The target is UPF0122 protein IAB00_00875 from Bacillota, possibly one domain of it.

Target sequence: MHKPEKLKELGKKLLLFDVYGGLLTEKQQQALALTYNDDYSLGEIAALLHISRQAVFDSIRRSEELLQSYEVKLGLIARNRREQQLIERLKLAEQNADWLEVAAVRQALSQELYD

Starting nanobody, numbered sequentially along the chain: QVQLVESGGRLVQTGGSLRLSCAASGDTSSINVMGWFRQAPGKEREFVAAIDRGDGSTYYADSVAGRFTISRDNAKNTVALQMNSLKPEDTAIYYCAADVQRDRGDSSVYWGQGTQVTVSS

Folding the sequences together gives this model.
């Protein structure tokens, strides 16, 4: 698939790796880092790790599935996004002197802390 | 095999505009998609925009939609990012990325070294 969303999907994978990569084995982390950050092809990674291209592909795919499952269970990325949205609302409310909205954001942030 | 060089990053004021450019060299015939990512200090690298080299279709992150426009010049193997209505939150190192189709159907992503954009309040 040669669609622009392929790069957007890579961005999601990079975010998952940054947040959850430490939960993977060192070997899994190495393979993903070579793929994502160091401009290596599957063939080049296979040569470096002395395994087949198919084994590299399978390892990366399984590692990516694990990273997604961690977000399903832990939700840290989703939580950070909600908090950033509330901070943006607060900035706008303060700029407009909208003190009812400031109070609403404060209450929403307090609810986030107890969830 | 593919090298990407970004240019155009600089200091601009809030509300201003800036155009980034990325030139690809090397085995550029295999490039399928080009795009932009950015990374602010203390934050993760995030997707900004991408363009398909073949059909010209584009995709944007929600945070920049309507303000940024990606364009291409396939003859020169370049992409550009026109950034309007800049906000301090857009301050980051902007990286060019290229998705390259390799033999046997696998692909690789190549990265530039980045260009700094700073939006002052």
């Amino acid at each position: 698939m040669h669609k622009p969303e392929k790069l957007k999907e890579l961005g999601k994978k990079l975010l998952l790796f940054d947040v959850y990569g430490g939960l993977l084995t060192e070997k899994q982390q190495q393979a993903l880092a070579l793929t994502y950050n160091d401009d290596y092809s599957l063939g080049e990674i296979a040569a470096l790790l002395h395994i087949s291209r198919q084994a590299v592909f399978d390892s990366i795919r399984r590692s990516e599935e694990l990273l997604q499952s961690y977000e399903v269970k832990l939700g840290l990325i989703a939580r950070n996004r909600r908090e950033q949205q509330l901070i943006e609302r607060l900035k706008l409310a303060e700029q407009n002197a909208d003190w009812l909205e400031v109070a609403a954001v404060r209450q929403a942030l307090s609810q986030e802390l107890y969830d | 095999q593919v090298q990407l060089v970004e240019s155009g990053g600089r200091l601009v004021q809030t509300g201003g505009s800036l155009r980034l450019s990325c030139a690809a060299s090397g085995d550029t015939s295999s490039i399928n998609v080009m795009g932009w990512f950015r990374q602010a200090p203390g934050k993760e690298r995030e997707f900004v925009a991408a363009i398909d080299r073949g059909d010209g279709s584009t995709y944007y992150a929600d945070s920049v939609a309507g303000r940024f426009t990606i364009s291409r010049d396939n003859a020169k193997n370049t992409v550009a990012l026109q950034m309007n209505s800049l906000k301090p939150e857009d301050t980051a190192i902007y990286y060019c990325a290229a998705d390259v189709q390799r033999d046997r159907g696998d692909s690789s992503v190549y990265w530039g070294q980045g260009t700094q954009v700073t939006v002052s309040s």

Nothing here has been measured; the structures and outcomes are all model predictions.

## Variant 1: positions 104 and 108

Two CDR3 residues change, R to V at position 104 and S to T at position 108. The starting design, which serves as the template, has no reliable pose, so neither has contacts we can assign. Per the model, binding moves neither up nor down. The variant is just as hard to place, and the template stays.

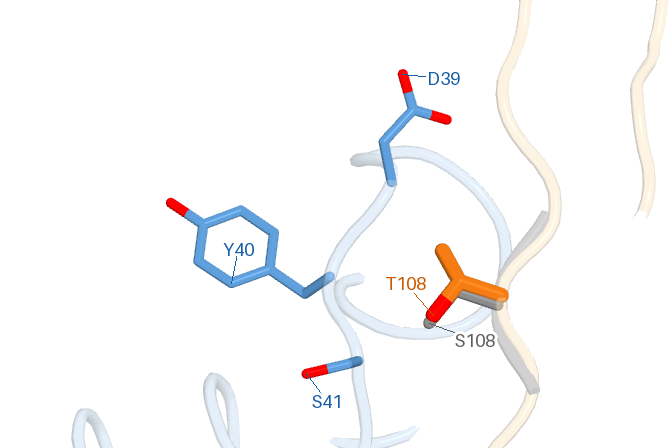
S to T at position 108 near target D39, Y40 and S41, with the old side chain gray, the new one orange and target residues blue. The close-ups each come from a single predicted structure, whose polar contacts are dashed; the text goes by what most predictions agree on, which may be fewer bonds.

## Variant 2: position 59

Next is Y to W at position 59 in CDR2, again with no known contacts. When this larger ring is introduced, predicted binding declines. There is still no trustworthy pose to explain why, and Y59 is kept.

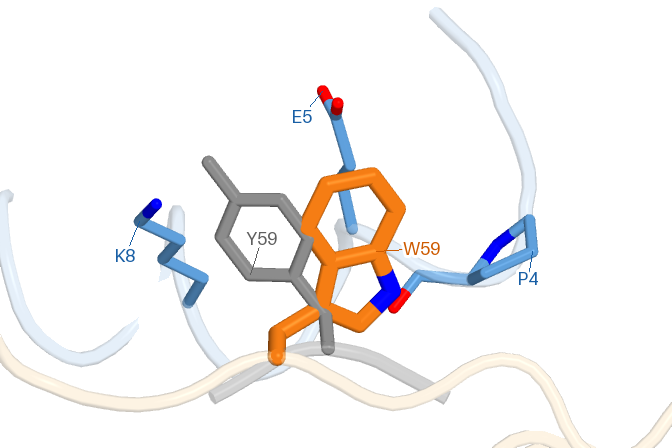
Y to W at position 59, with target P4, E5 and K8.

## Variant 3: positions 107, 108 and 109

Three CDR3 neighbors, their partners so far unknown, change together: S to E at position 107, S to A at position 108 and V to T at position 109. The modeled combination appears to enhance binding and becomes the template.

A defined pose now emerges. E107 forms a salt bridge with target K6, A108 rests against target S41, and T109 lies on target L10. The charge pair may help register the loop, but no substitution can take the credit alone.

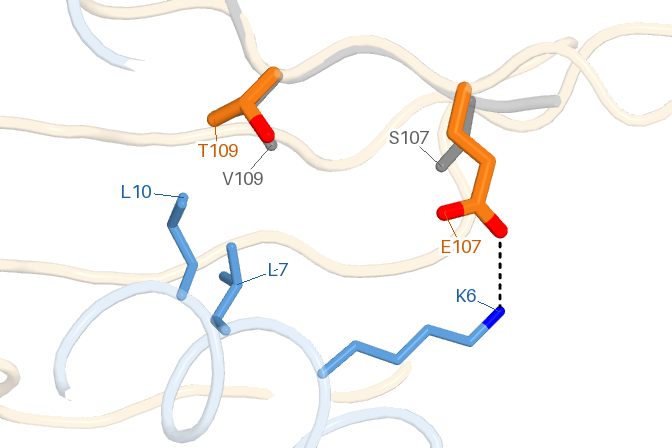
V to T at position 109 and S to E at position 107, with target K6, L7 and L10.

## Variant 4: position 35

Here we have G to R at position 35 in CDR1, where the glycine just grazes target L7. Swap in the arginine and the nanobody is predicted to be a much weaker binder, without a dependable pose. Probably there is too little room beside that leucine for a long, charged side chain. G35 stays.

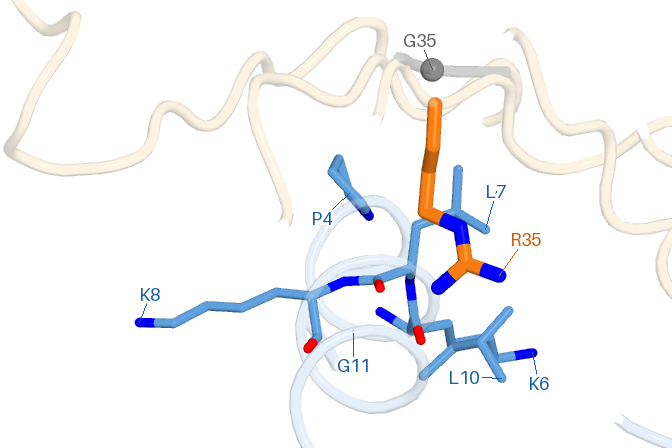
G to R at position 35, laid onto the template's pose, with target K6, L7, K8 and L10.

## Variant 5: positions 33, 35 and 57

This variant combines V to E at position 33, G to V at position 35 and S to L at position 57. V33 in CDR1 sits against target K3, P4 and L7, while G35 brushes L7 and S57 in CDR2 brushes P4. Against the template, computed binding is judged far worse, and the variant is dropped.

It cannot be placed with confidence. A charge against proline and leucine could be costly, as could a branched side chain at 35, but the effects are not separable.

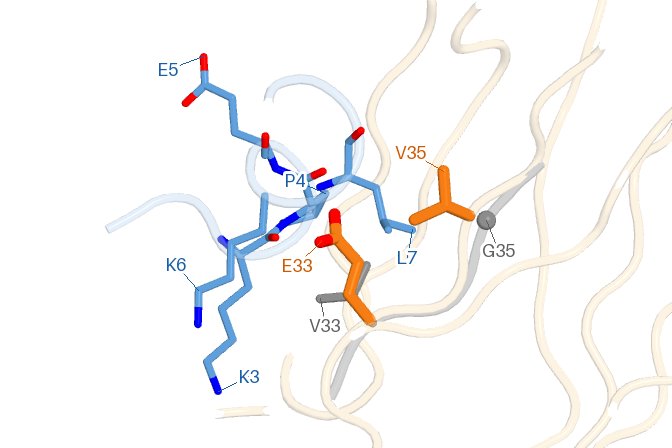
V to E at position 33 and G to V at position 35, laid onto the template's pose, with target K3, P4 and L7.

## Variant 6: positions 33 and 109

V to I at position 33 comes with T to N at position 109. The valine contacts target K3, P4 and L7, and the threonine contacts target L10. Per the model, binding moves sharply downward, so the template stands. The pose becomes uncertain. Asparagine lacks threonine's methyl group for meeting a leucine, and isoleucine may fit its site poorly; either could be responsible.

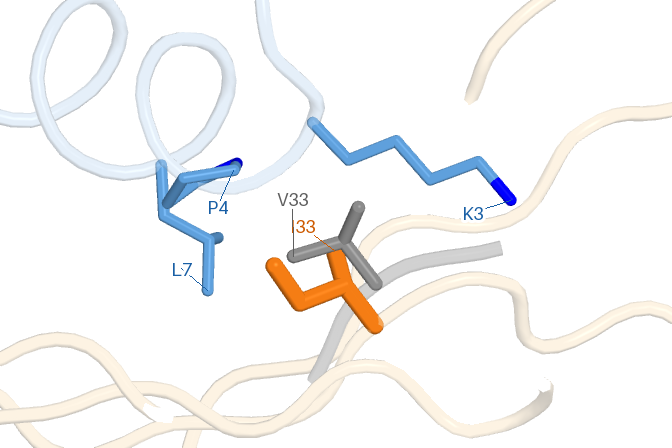
V to I at position 33, with target K3, P4 and L7.

## Variant 7: positions 33, 35 and 110

The substitutions are V to T at position 33, G to A at position 35 and Y to P at position 110. V33 and, marginally, G35 share target L7, while Y110 in CDR3 leans on target D39. When all three are introduced, predicted binding holds steady, and the template is unchanged.

T33 keeps target K3 and L7 but loses P4, and P110 still meets D39. Binder A35 and D99 now pack against L7 as A50 lets go, and binder R102 pairs with D39. A methyl group evidently fits at 35, at least in this company.

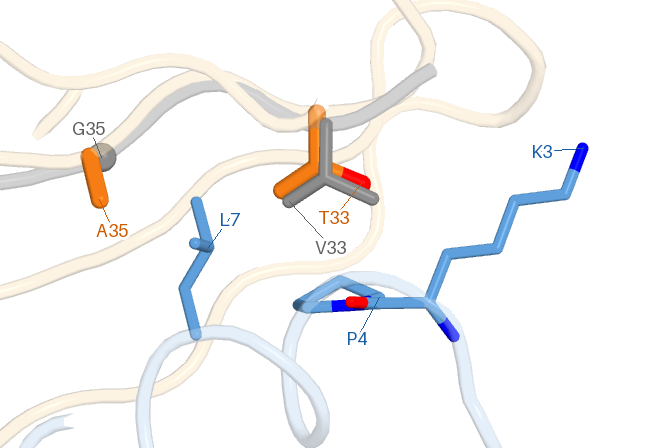
V to T at position 33 and G to A at position 35, with target K3, P4 and L7.

## Variant 8: positions 59, 106 and 109

Now come Y to R at position 59, D to V at position 106 and T to R at position 109. Y59 lies along target P4, E5 and K8, hydrogen bonding to K8. D106 in CDR3 forms a salt bridge with target R53 and hydrogen bonds to the backbone of L42 and G43. T109 covers target L10. The modeled set appears to impair binding severely and is discarded.

No reliable pose survives. Valine cannot reproduce the aspartate's polar bonds, and the arginines add positive charge near target lysines, so there are several plausible causes.

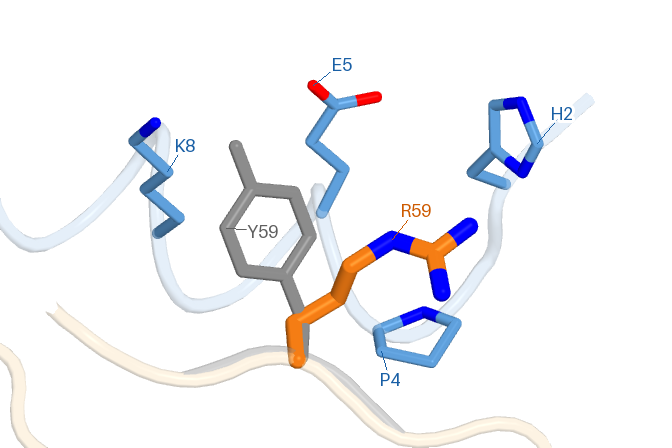
Y to R at position 59, laid onto the template's pose, with target P4, E5 and K8.

## Variant 9: position 102

The single substitution is R to L at position 102 in CDR3. The arginine touches target S41 and forms a salt bridge with target E44. Swap in leucine and the nanobody is expected to bind far more weakly, with its placement in doubt. A hydrophobic side chain may suit this polar patch poorly, or may alter the loop's shape. R102 remains.

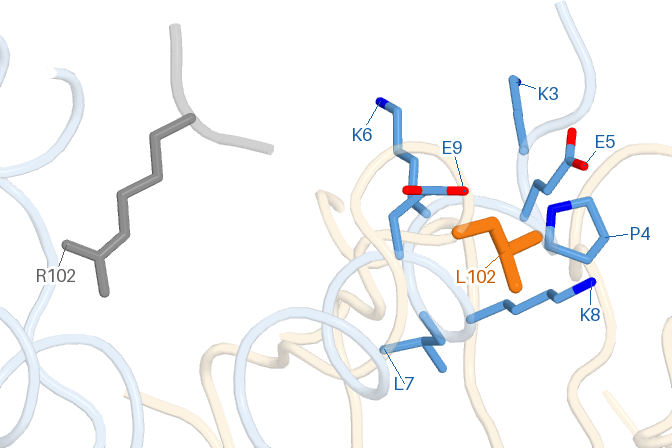
R to L at position 102, laid onto the template's pose, with target residues K3 through E9.

## Variant 10: positions 32 and 33

CDR1 receives N to E at position 32 and V to Q at position 33. N32 has no consistent partner, and V33 rests on target K3, P4 and L7. Computed binding is judged better than the template's, and both substitutions are carried forward.

E32 forms a salt bridge with target K6. Q33 packs against K6 and L7 and hydrogen bonds to the backbone of P4 and L7, which valine's side chain cannot do. Target K8 trades its contacts with binder Y59 for a hydrogen bond to the backbone of binder Y60. The pair probably helps by meeting the polar groups around L7, though their shares are unknown.

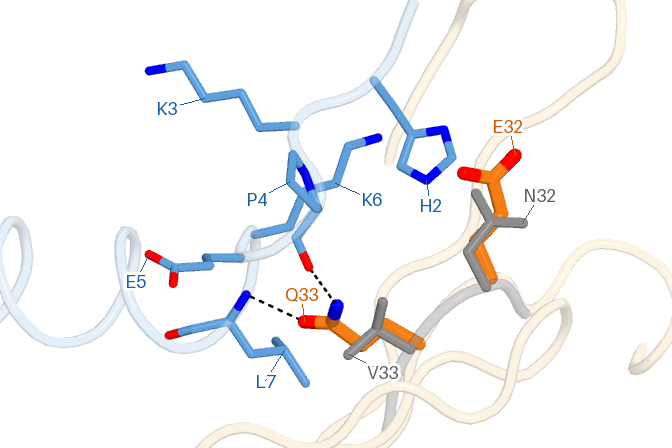
V to Q at position 33 and N to E at position 32, with target P4, K6 and L7.

## Variant 11: positions 33, 50 and 108

We next have Q to I at position 33, A to L at position 50 and A to V at position 108. Q33 bonds to the target backbone at P4 and L7, A50 in CDR2 touches L7, and A108 only skims target D39. Per the model, binding falls steeply, and the template is retained. The pose is no longer credible, perhaps because the glutamine's hydrogen bonds disappear while larger side chains crowd the alanine sites.

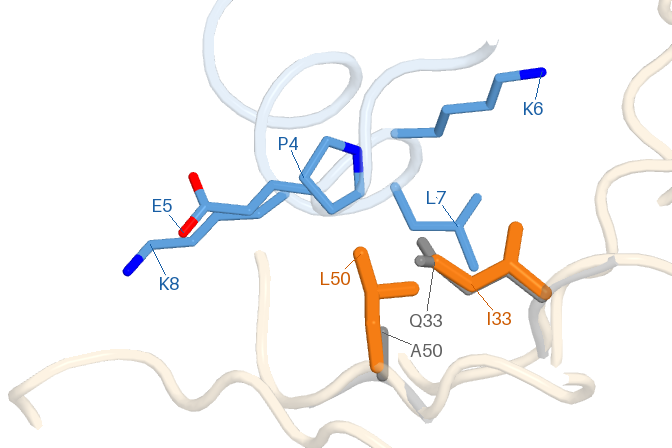
Q to I at position 33 and A to L at position 50, laid onto the template's pose, with target P4, K6 and L7.

## Variant 12: positions 52, 106 and 109

This one carries D to G at position 52, D to L at position 106 and T to I at position 109. D52 in CDR2 has no steady contact, D106 touches target S41 and pairs with R53, and T109 meets target L10. When these are introduced, predicted binding declines, so none is kept.

The nanobody shifts. L106 finds target L42, F57 and I60, and I109 reaches L7 as well as L10. The R53 salt bridge goes, as do hydrogen bonds from binder R45 to target N37 and binder Y60 to target K8. The added hydrophobic contact apparently does not repay those losses.

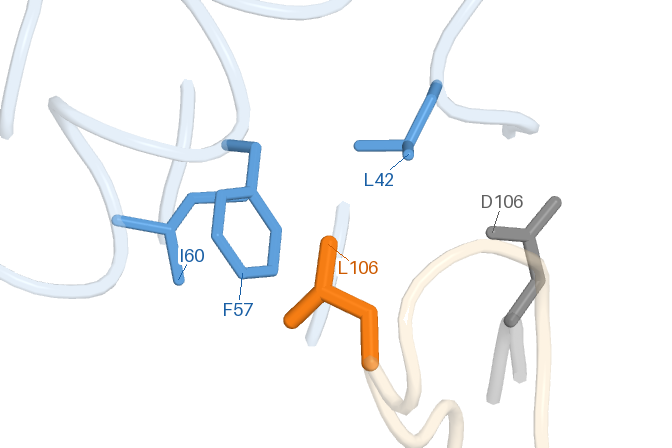
D to L at position 106, the old binder laid onto the new pose, with target L42, F57 and I60.

## Variant 13: positions 33, 99 and 109

Here Q goes to L at position 33, D to Y at position 99 and T to V at position 109. Q33 hydrogen bonds to the target backbone, D99 in CDR3 touches target L7 and pairs with K6, and T109 sits on L10. The modeled trio appears to impair binding greatly, and the template stays. No convincing pose is left. Removing both polar attachments around target K6 and L7 is a likely cause, although losing the hydroxyl at 109 may also matter.

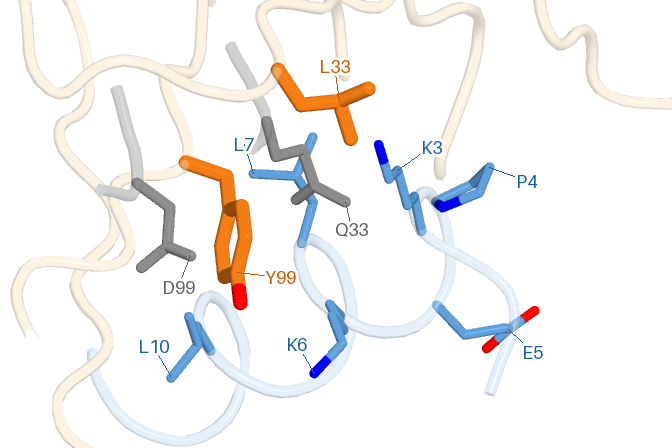
Q to L at position 33 and D to Y at position 99, with target P4, K6, L7 and L10.

## Variant 14: positions 59, 102 and 105

The changes are Y to L at position 59, R to S at position 102 and G to E at position 105. Y59 contacts target E5, R102 pairs with target E44, and G105 in CDR3 grazes target R53. Swap these in and the nanobody is predicted to bind much like the template, which stays in place.

L59 spreads across target P4, E5 and K8, S102 has no steady partner, and E105 merely brushes target L42. The salt bridge at 102 is thus dispensable in this combination, suggesting that its loss may not fully explain the earlier leucine result.

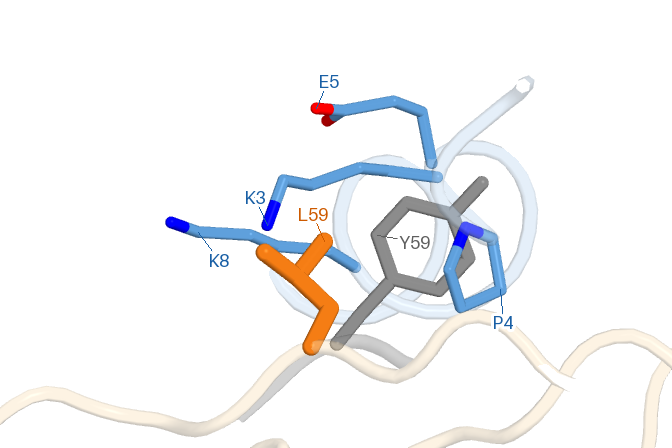
Y to L at position 59, with target P4, E5 and K8.

## Variant 15: position 59

Y to Q at position 59 comes alone, replacing a ring that lies against target E5. Computed binding is judged better, and this becomes the template.

Q59 still touches E5, so the visible gains lie elsewhere. Binder D52 forms a salt bridge with target K3, and binder D106 hydrogen bonds to target S41 and the G43 backbone. A slimmer, flexible side chain may let the nanobody settle more favorably, which would also fit the poor showing of tryptophan here.

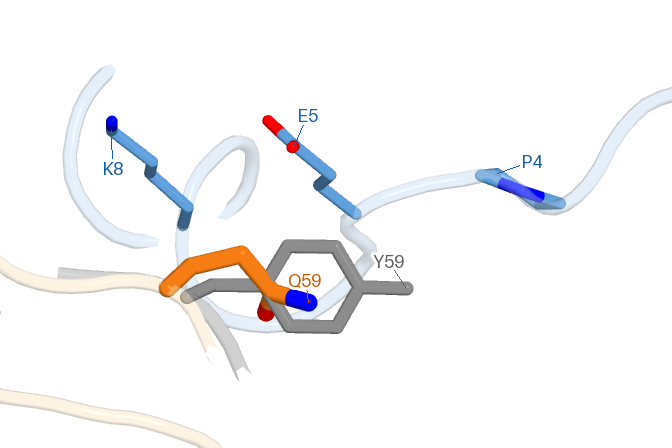
Y to Q at position 59, with target P4, E5 and K8.

## Variant 16: positions 59 and 102

Q to Y at position 59 is paired with R to L at position 102. Q59 rests on target E5, and R102 now only grazes target S41. Per the model, binding drops sharply, the pose is unresolved, and the template is kept. Restoring tyrosine undoes a predicted gain, and leucine at 102 was damaging alone. The arginine's faint contact explains little, so an effect on loop conformation is possible.

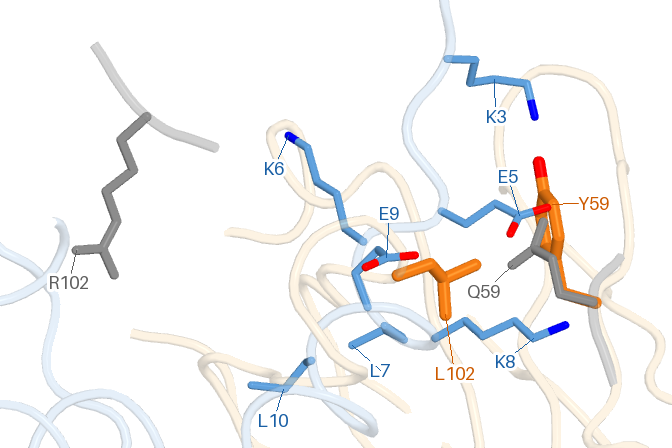
Q to Y at position 59 and R to L at position 102, laid onto the template's pose, with target E5, K6, L7 and K8.

## What the predictions favor

The best design is variant 15, carrying E32, Q33, Q59, E107, A108 and T109. It is predicted to bind far better than the start, with a moderately confident interface.

Final sequence: QVQLVESGGRLVQTGGSLRLSCAASGDTSSIEQMGWFRQAPGKEREFVAAIDRGDGSTQYADSVAGRFTISRDNAKNTVALQMNSLKPEDTAIYYCAADVQRDRGDEATYWGQGTQVTVSS

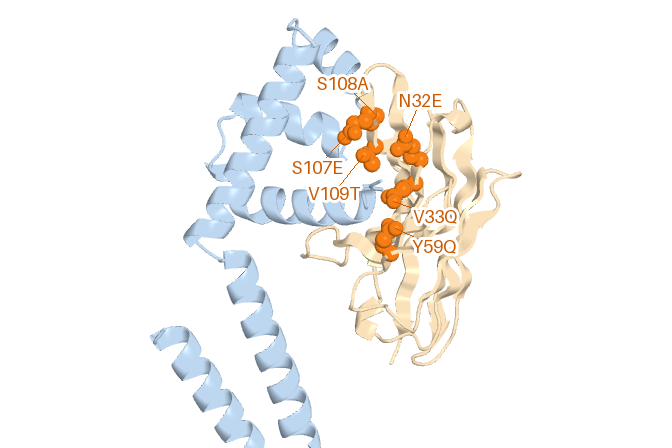
The whole final complex, target pale blue and binder pale orange, with side chains that differ from the start as orange spheres.

The hydrophobic center of the site is target L7, L10 and L14, covered by framework F37, F47 and W111, none of which was varied. Around it, the predictions favor small residues at binder positions 35 and 50, and threonine at 109 against L10.

The rim favors polar side chains. Glutamine at 33 reaches the target backbone at K6 and L7, and glutamine at 59 does better than tyrosine beside target E5. Acids suit the basic surroundings: binder D52 and D55 pair with target K3, D99 lies against K6, and D106 pairs with R53 while hydrogen bonding to S41 and the backbone of L42 and G43. Binder E32 and E107 each arrived in an improved variant, though their salt bridges to K6 are absent from the final model.

The clearest things to avoid are arginine at 35 and leucine at 102, each strongly unfavorable on its own. Isoleucine or leucine at 33, and hydrophobic replacements for D99 or D106, also accompany weaker predicted binding, though only ever alongside other substitutions.